The starting design was a 114-residue nanobody directed at an SprT-like domain-containing protein from a Candidatus Acetothermia bacterium. It had no well-defined position on the target, so none of its contacts could be trusted. All structures and binding effects described here came from computation rather than measurement.

Target sequence: MPHRRKRLRWIKIGLARYELRWTIEGLRDGEEDGLFDPVGGTIKLHPELRDQPAEAFYVLVHELLHALIYTYGPRMSEAREEDLVTRWAMPLAEALVESGLVNLKEIKL

Starting nanobody: QVQLVESGGGLVQVGGSLRLSCVVSGSIPDSYLIGWYRQAPGKRREMVADIFSETITVYAGSVKGRFTISRDNAKKTSYLQMNNVKPEDTGVYYCRLIPSRRYWGQGTQVTVSS

Predicted complex (target, then binder):
């Protein structure tokens, strides 16, 4: 079994804390690069993204948007939530990286 | 659903150039990341380049300075310009729409002859 590694453990959204975890556990096979799991208190990223900082950052932003909707609303269907998050995640990630506020070469996930 | 079609592969001499295209069609989100990957016989598929925007790109170390990724959002197309190609660049090249791992193109074969 490979050595387990520790990294930044959690992200605070409102009063909740979510562990950032590199795992395929709970990800739909072949379809998902990440998952916001409010019941388990985790934000999951697919382990293959460790060497893909641009994709990892985009996926993190995508899951953080789910966490914001979960915490602050409004309530909506799963399909509508995914559509909204997909529309917003890339422009938000691009804005942060293109502005220089996030440096993909120095980001620690 | 989304479809990706790679094209532009073929035989190229060592030191030569080749341009690959990836056309994305179907029910495409307004914003998406395009990634290029390659797989040589008997090896694992590896990332080659990603593009967030026309100006934000990430490259594998083995291709940096030789390959250039670009995109034309109006045509929903990404390009991979391969310059100064090496035998190690031989393989099947795929594009992928991010965030979905389910959509891969069929691939386009690039063969670098010495």
């Amino acid at each position: 079994m490979p050595h387990r590694r520790k990294r930044l453990r959690w992200i605070k959204i409102g009063l909740a804390r979510y562990e950032l975890r590199w795992t395929i556990e709970g990800l739909r096979d072949g379809e998902e690069d990440g998952l916001f799991d409010p019941v388990g208190g985790t934000i999951k990223l697919h382990p293959e993204l460790r060497d893909q900082p641009a994709e990892a950052f985009y996926v993190l932003v995508h899951e953080l948007l789910h966490a914001l909707i979960y915490t602050y609303g409004p309530r909506m269907s799963e399909a509508r939530e995914e559509d909204l998050v997909t529309r917003w995640a890339m422009p938000l990630a691009e804005a942060l990286v293109e502005s220089g506020l996030v440096n993909l070469k120095e980001i620690k996930l | 659903q989304v479809q990706l079609v790679e094209s532009g592969g073929g035989l190229v001499q060592v030191g030569g150039s080749l341009r690959l295209s990836c056309v994305v069609s179907g029910s495409i989100p307004d914003s998406y990341l395009i990634g290029w990957y390659r797989q040589a016989p008997g090896k694992r598929r590896e990332m080659v380049a990603d593009i967030f925007s026309e100006t934000i790109t990430v490259y594998a170390g083995s291709v940096k300075g030789r390959f250039t990724i670009s995109r034309d959002n109006a045509k929903k197309t990404s390009y991979l310009q391969m310059n100064n190609v090496k035998p190690e660049d031989t393989g099947v090249y795929y594009c992928r729409l991010i965030p979905s791992r389910r959509y891969w193109g069929q691939g386009t074969q690039v063969t670098v002859s010495s």

Residues are numbered sequentially along each chain, without an antibody numbering scheme. Each trial made one change to the best design so far, called the reference.

## Trial 1: S31P

S31P put proline in place of the binder's Ser31, a CDR1 residue with no reliable contacts. The modelled interaction got weaker, and the change was dropped. The placement stayed uncertain, though proline may have restricted the loop unfavorably.

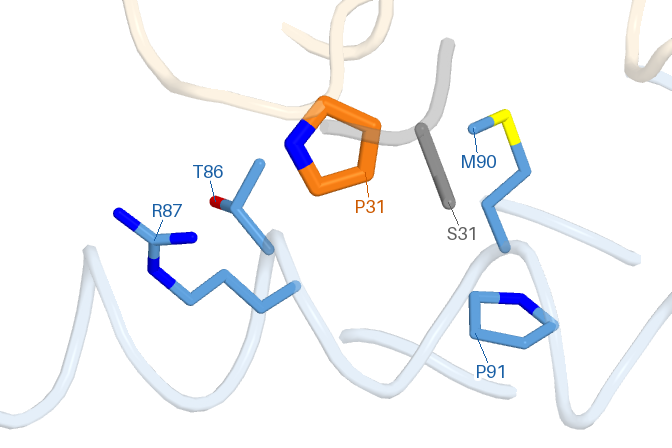
S31P near target Thr86, Arg87, Met90 and Pro91, with the old side chain gray, the new one orange and target residues blue. Dashes in these pictures mark polar contacts in a single prediction; the text follows the consensus of the predictions, so the two can differ.

## Trial 2: L33H

Leu33 of CDR1, also without an established partner, became histidine in L33H. This was a poorer predicted binder and was set aside. No clear pose emerged, but the more polar ring may have given up useful hydrophobic surface.

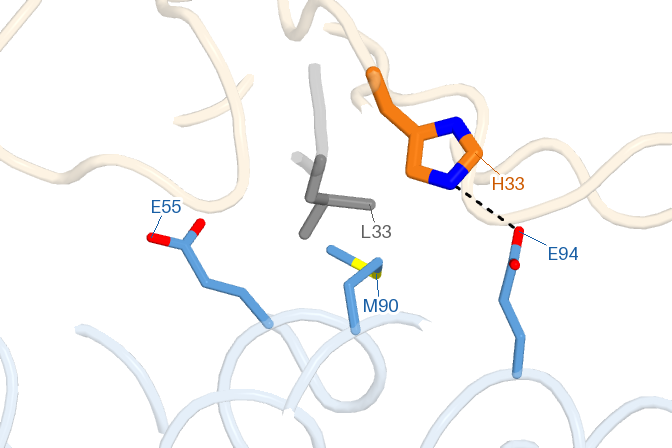
L33H with target Glu55, Met90 and Glu94.

## Trial 3: F52I

F52I exchanged the ring of CDR2's Phe52, whose contacts were undefined, for a smaller, branched side chain. The result was a predicted loss, so phenylalanine stayed. Ile52 had no dependable contacts either, and the outcome suggested that hydrophobicity alone was insufficient.

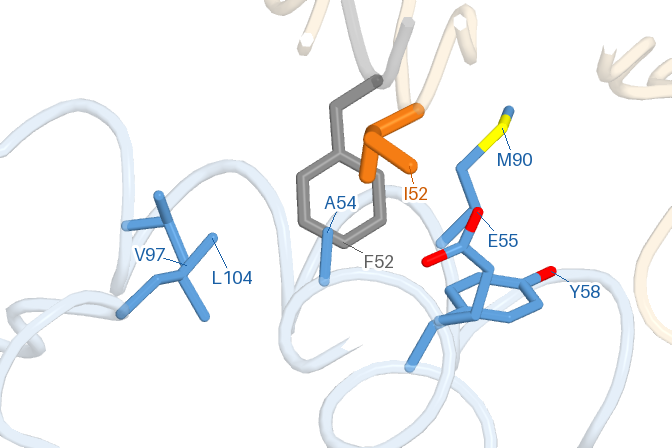
F52I with target Ala54, Tyr58, Met90 and Val97.

## Trial 4: F52Y

F52Y added a hydroxyl to the same unplaced ring. It was predicted to diminish binding and was not kept. The pose remained unresolved, but aromatic character alone did not appear to be enough.

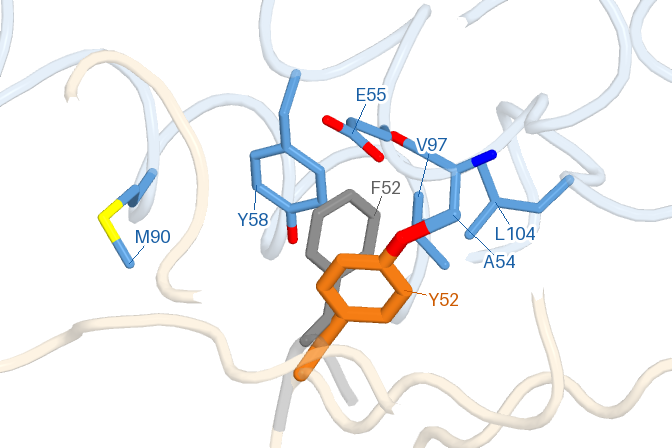
F52Y beside target Ala54, Glu55, Tyr58 and Val97.

## Trial 5: R96V

In CDR3, R96V replaced the long, positive Arg96, which had no identifiable partner, with a small hydrophobic residue. Predicted binding was about the same, and arginine was retained. With neither version firmly docked, this said little about the value of the charge.

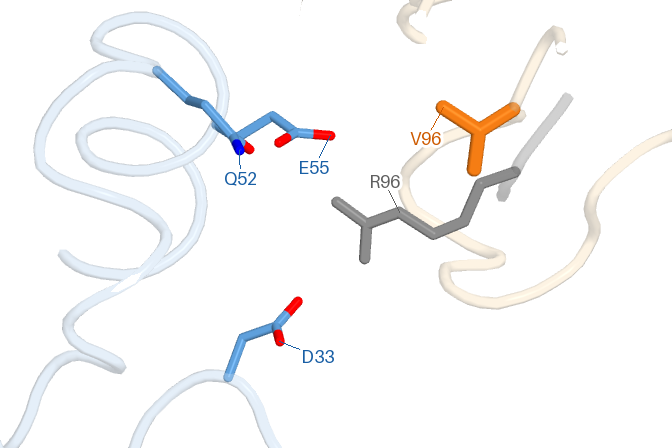
R96V with target Asp33, Gln52 and Glu55.

## Trial 6: F52R

F52R introduced a positive charge at Phe52, which still lacked known contacts. The modelled interaction weakened, leaving the reference as it was. Arg52 found no definite site, and its flat, charged tip was apparently a poor substitute for a nonpolar ring.

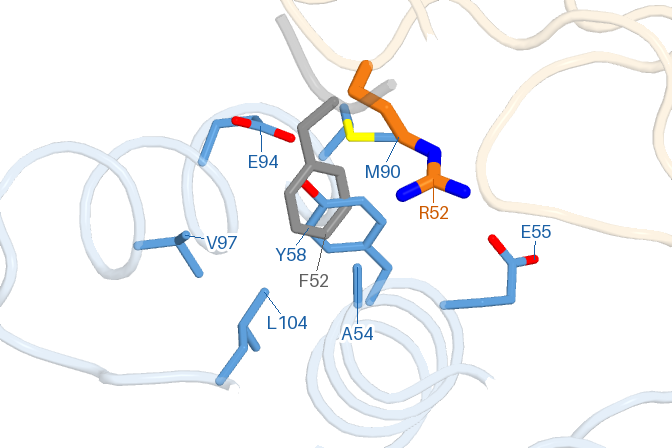
F52R among target Glu55, Tyr58, Met90 and Glu94.

## Trial 7: F52K

The unanchored Phe52 became a flexible, positive lysine in F52K. A predicted loss followed, and the change was discarded. No trustworthy contacts appeared, so losing the ring's rigid surface was only a possible cause.

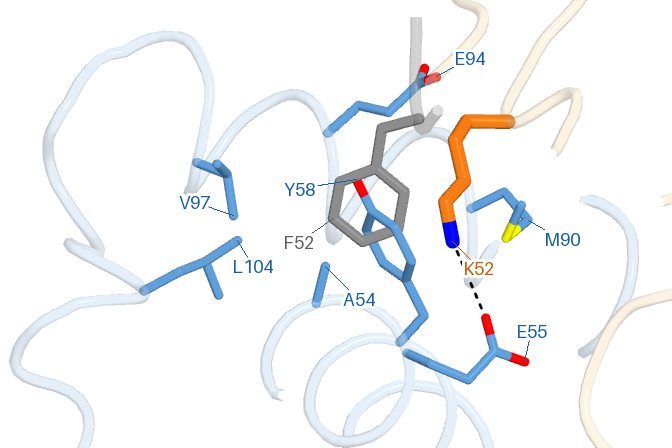
F52K with target Glu55, Tyr58, Glu94 and Val97.

## Trial 8: S31D

S31D gave CDR1 a negative charge at Ser31, a residue with no assigned partner. The variant was a poorer predicted binder, so serine remained. Docking was again uncertain. Since proline had also fared badly, the loop might have preferred a small, neutral, unconstrained residue.

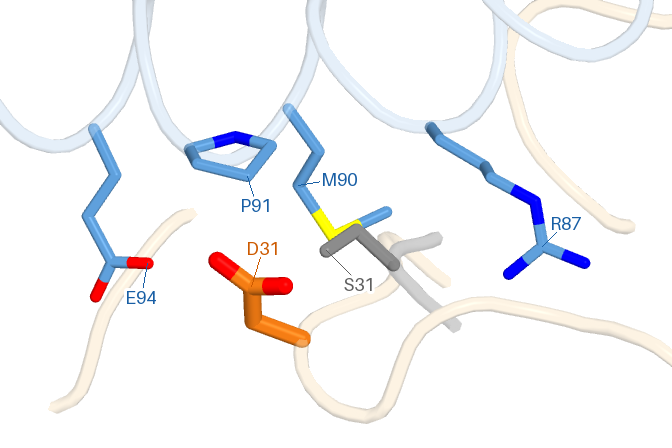
S31D near target Arg87, Met90, Pro91 and Glu94.

## Trial 9: I56K

I56K swapped the hydrophobic Ile56 of CDR2, whose surroundings on the target were unknown, for lysine. This was predicted to diminish binding and was rejected. No settled pose explained it, although a compact nonpolar side chain may have packed more readily.

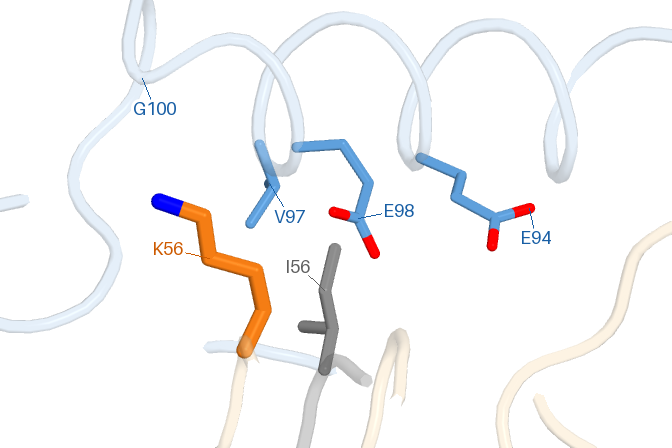
I56K with target Glu94, Val97 and Glu98.

## Trial 10: F52E

F52E placed a negative charge at Phe52, for which no contacts could yet be named. The modelled interaction got weaker, and the reference stood. The binder remained poorly located. Both signs of charge had now done worse, pointing toward loss of the phenyl ring as a shared cause.

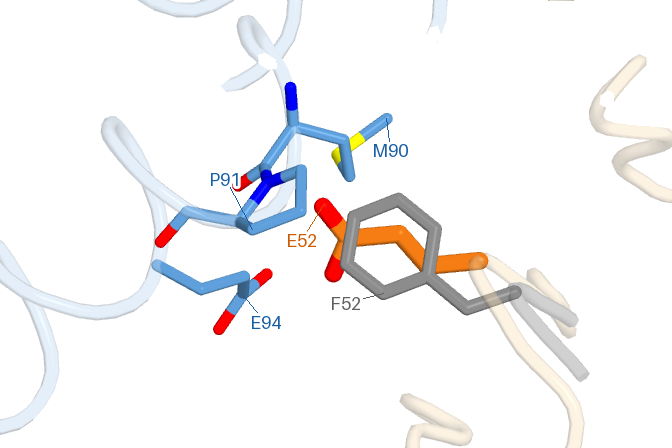
F52E with target Met90, Pro91 and Glu94, the old binder laid onto the new pose.

## Trial 11: D30Y

Asp30 in CDR1 had no dependable contact when D30Y turned it into a large aromatic residue. Predicted binding was essentially unchanged, and the change was not adopted. Tyr30 gained no clear partner, and nothing indicated a preference here.

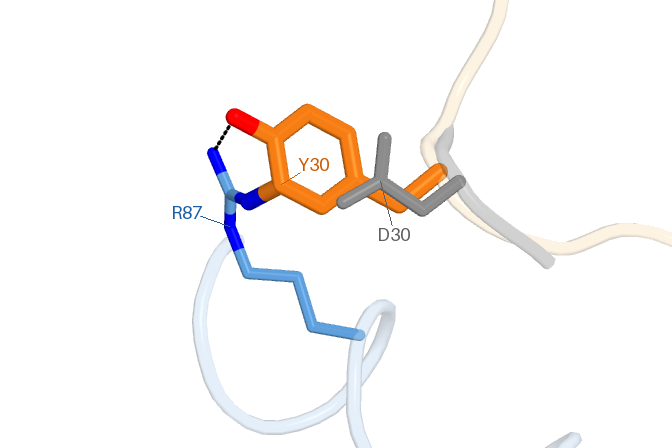
D30Y beside target Arg87.

## Trial 12: F52N

F52N tested a small, neutral, polar amide at the still unplaced Phe52. It brought a predicted loss and was left behind. The pose was again indefinite, but together the substitutions suggested that phenylalanine's shape and nonpolar character both mattered.

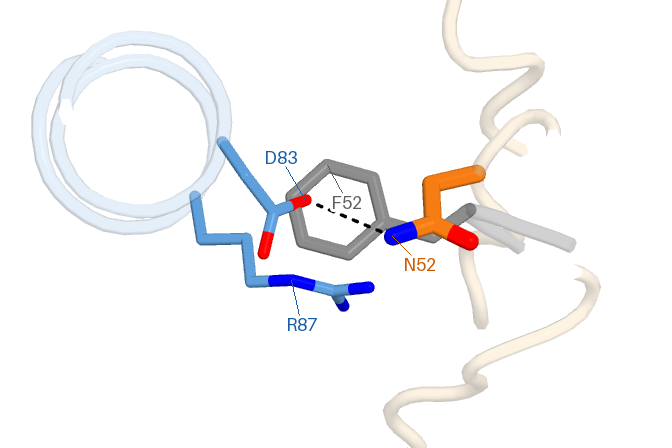
F52N with target Asp83 and Arg87, the old binder laid onto the new pose.

## Trial 13: P99G

P99G replaced the rigid Pro99 in CDR3, which had no established contacts, with glycine. The modelled interaction got far stronger, and this design became the reference. The nanobody now had a defined pose, in which the backbone of Gly99 hydrogen-bonded to target Asp33. Proline lacks a backbone NH and restricts the chain's geometry, so glycine probably helped by supplying that donor, by letting CDR3 reshape against the target's loop, or both.

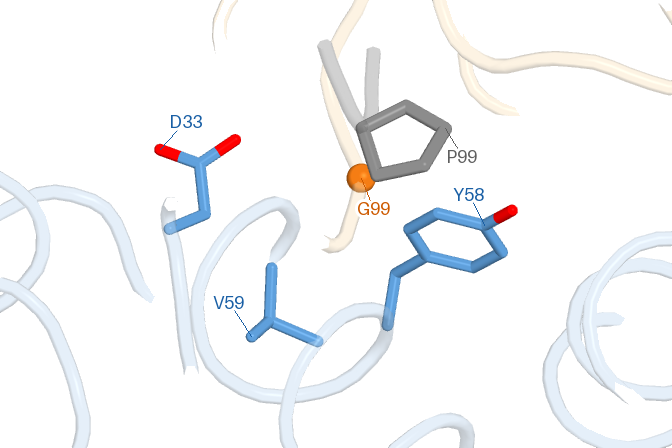
P99G with target Asp33, Tyr58 and Val59.

## Trial 14: I98V

In the new reference, the neighboring Ile98 lay against target Glu55, and I98V shortened it by one carbon. The change was predicted to boost binding and was carried forward alongside P99G. Val98 kept the Glu55 contact and also met Tyr58 on the same helix. The smaller side chain likely let CDR3 sit more snugly while preserving branched, hydrophobic packing.

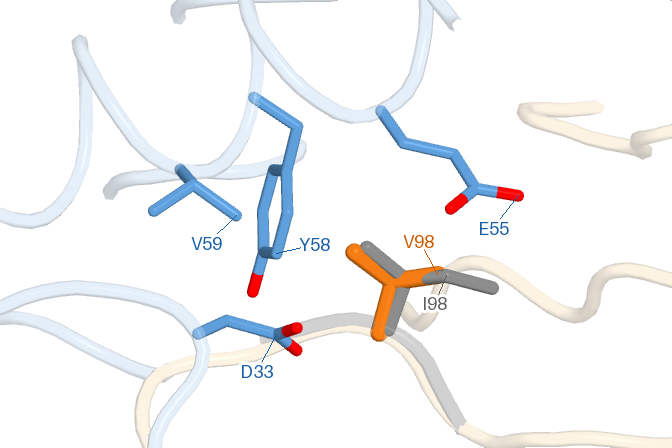
I98V with target Asp33, Glu55, Tyr58 and Val59.

## Trial 15: S53G

S53G removed the side chain of CDR2's Ser53, which rested against target Glu94 and hydrogen-bonded to it. This gave a predicted gain, and the reference now held three changes. Gly53 only grazed target Met90 and Glu94, but the backbone of the binder's Glu54 formed a new hydrogen bond to Glu94. Glycine may have allowed the turn to approach the helix at a better angle, making the lost side-chain bond a worthwhile trade.

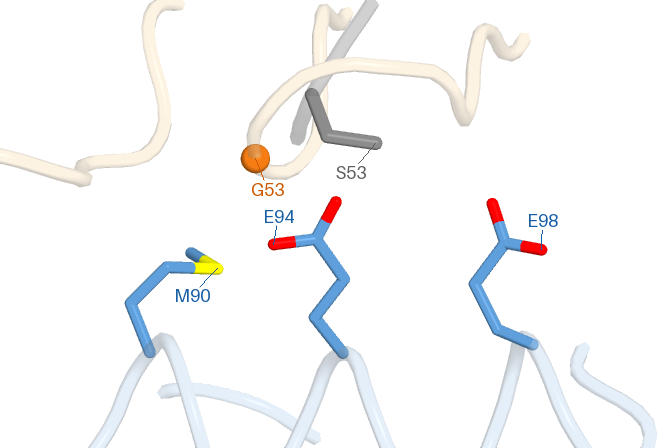
S53G near target Met90, Glu94 and Glu98.

## Trial 16: S100L

S100L enlarged CDR3's Ser100, which touched target His62 and shared a backbone-to-backbone hydrogen bond with target Asp33. Predicted binding held roughly level, so serine stayed. Leu100 merely brushed target Glu31, Glu32 and Asp33. Both former contacts disappeared, as did a salt bridge from the binder's Arg45 to target Glu48. Why these losses cost so little was not evident from the contacts.

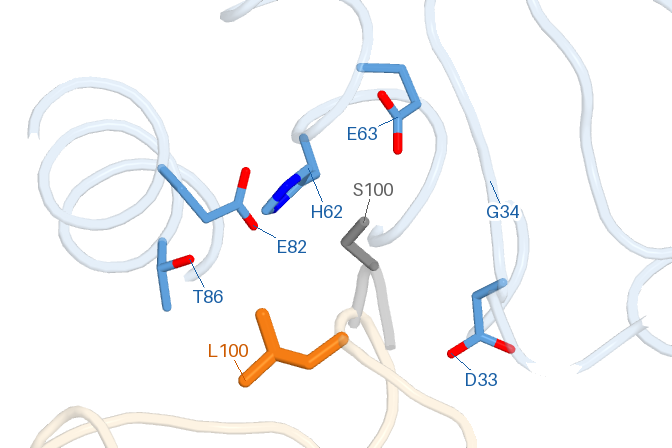
S100L with target Asp33, Gly34, His62 and Glu63.

## Trial 17: T57A

T57A trimmed Thr57, a CDR2 residue that made no consistent contact with the target. The modelled interaction was much as before, and the change was not retained. Ala57 likewise had no lasting partner, consistent with a position outside the interface. The binder's Thr55 gained backbone and side-chain hydrogen bonds to target Glu94, but these brought no net predicted benefit.

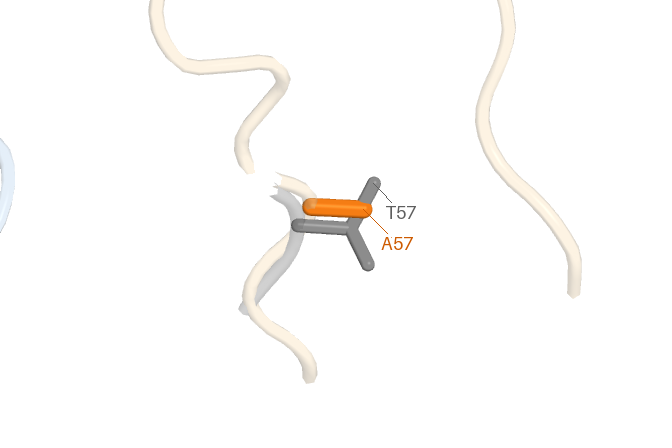
T57A, with no target residue close enough to be drawn.

## The final design

The best design came from trial 15 and combined P99G, I98V and S53G. It was a far better predicted binder than the start, although its interface was modelled with only moderate confidence.

Final nanobody: QVQLVESGGGLVQVGGSLRLSCVVSGSIPDSYLIGWYRQAPGKRREMVADIFGETITVYAGSVKGRFTISRDNAKKTSYLQMNNVKPEDTGVYYCRLVGSRRYWGQGTQVTVSS

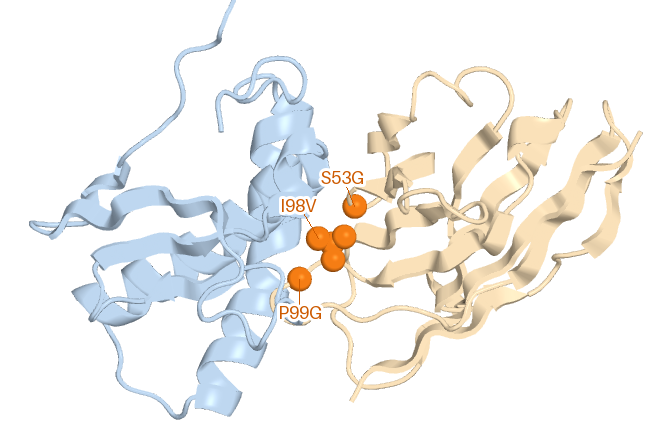
The final complex, with the target pale blue, the binder pale orange and side chains that differ from the start as orange spheres.

## What the predictions favor

On the target's helices, the predictions favored nonpolar packing. The binder's Phe52 contacted target Ala54, Phe57, Tyr58, Met90, Ala93, Glu94 and Val97, a largely hydrophobic site suited to a plain aromatic ring. Around it, binder Leu33 met Glu55, Tyr58 and Met90, Ile56 met Val97 and Glu98, and Ser31 met Met90. Every replacement at these four positions weakened predicted binding, though all were tried before a defined pose existed.

The target's acidic residues drew hydrogen bonds and positive charges. Binder Arg96 formed salt bridges with Asp33 and Glu55, Arg102 with Asp33 and Glu48, and Arg45 with Glu48, while Tyr37 bonded to Glu55 and Thr55 to Glu98. Their individual worth remained uncertain, since only Arg96 was replaced, with little effect in the undocked design.

All the predicted gains came from smaller residues in the binder's loops. Glycine at 99 mattered most, in a CDR3 whose backbone bonded to target Glu31 and Asp33. Valine at 98 suited the surface at Tyr58, and glycine at 53 suited the approach to Glu94.

The predictions argued against proline at binder positions 31 and 99, aspartate at 31, histidine at 33, lysine at 56 and departures from phenylalanine at 52. Binder Asp50, Lys64 and Arg101 remained near like charges on target Glu55, Lys105 and Arg28, respectively, but whether relieving those pairings would help was untested.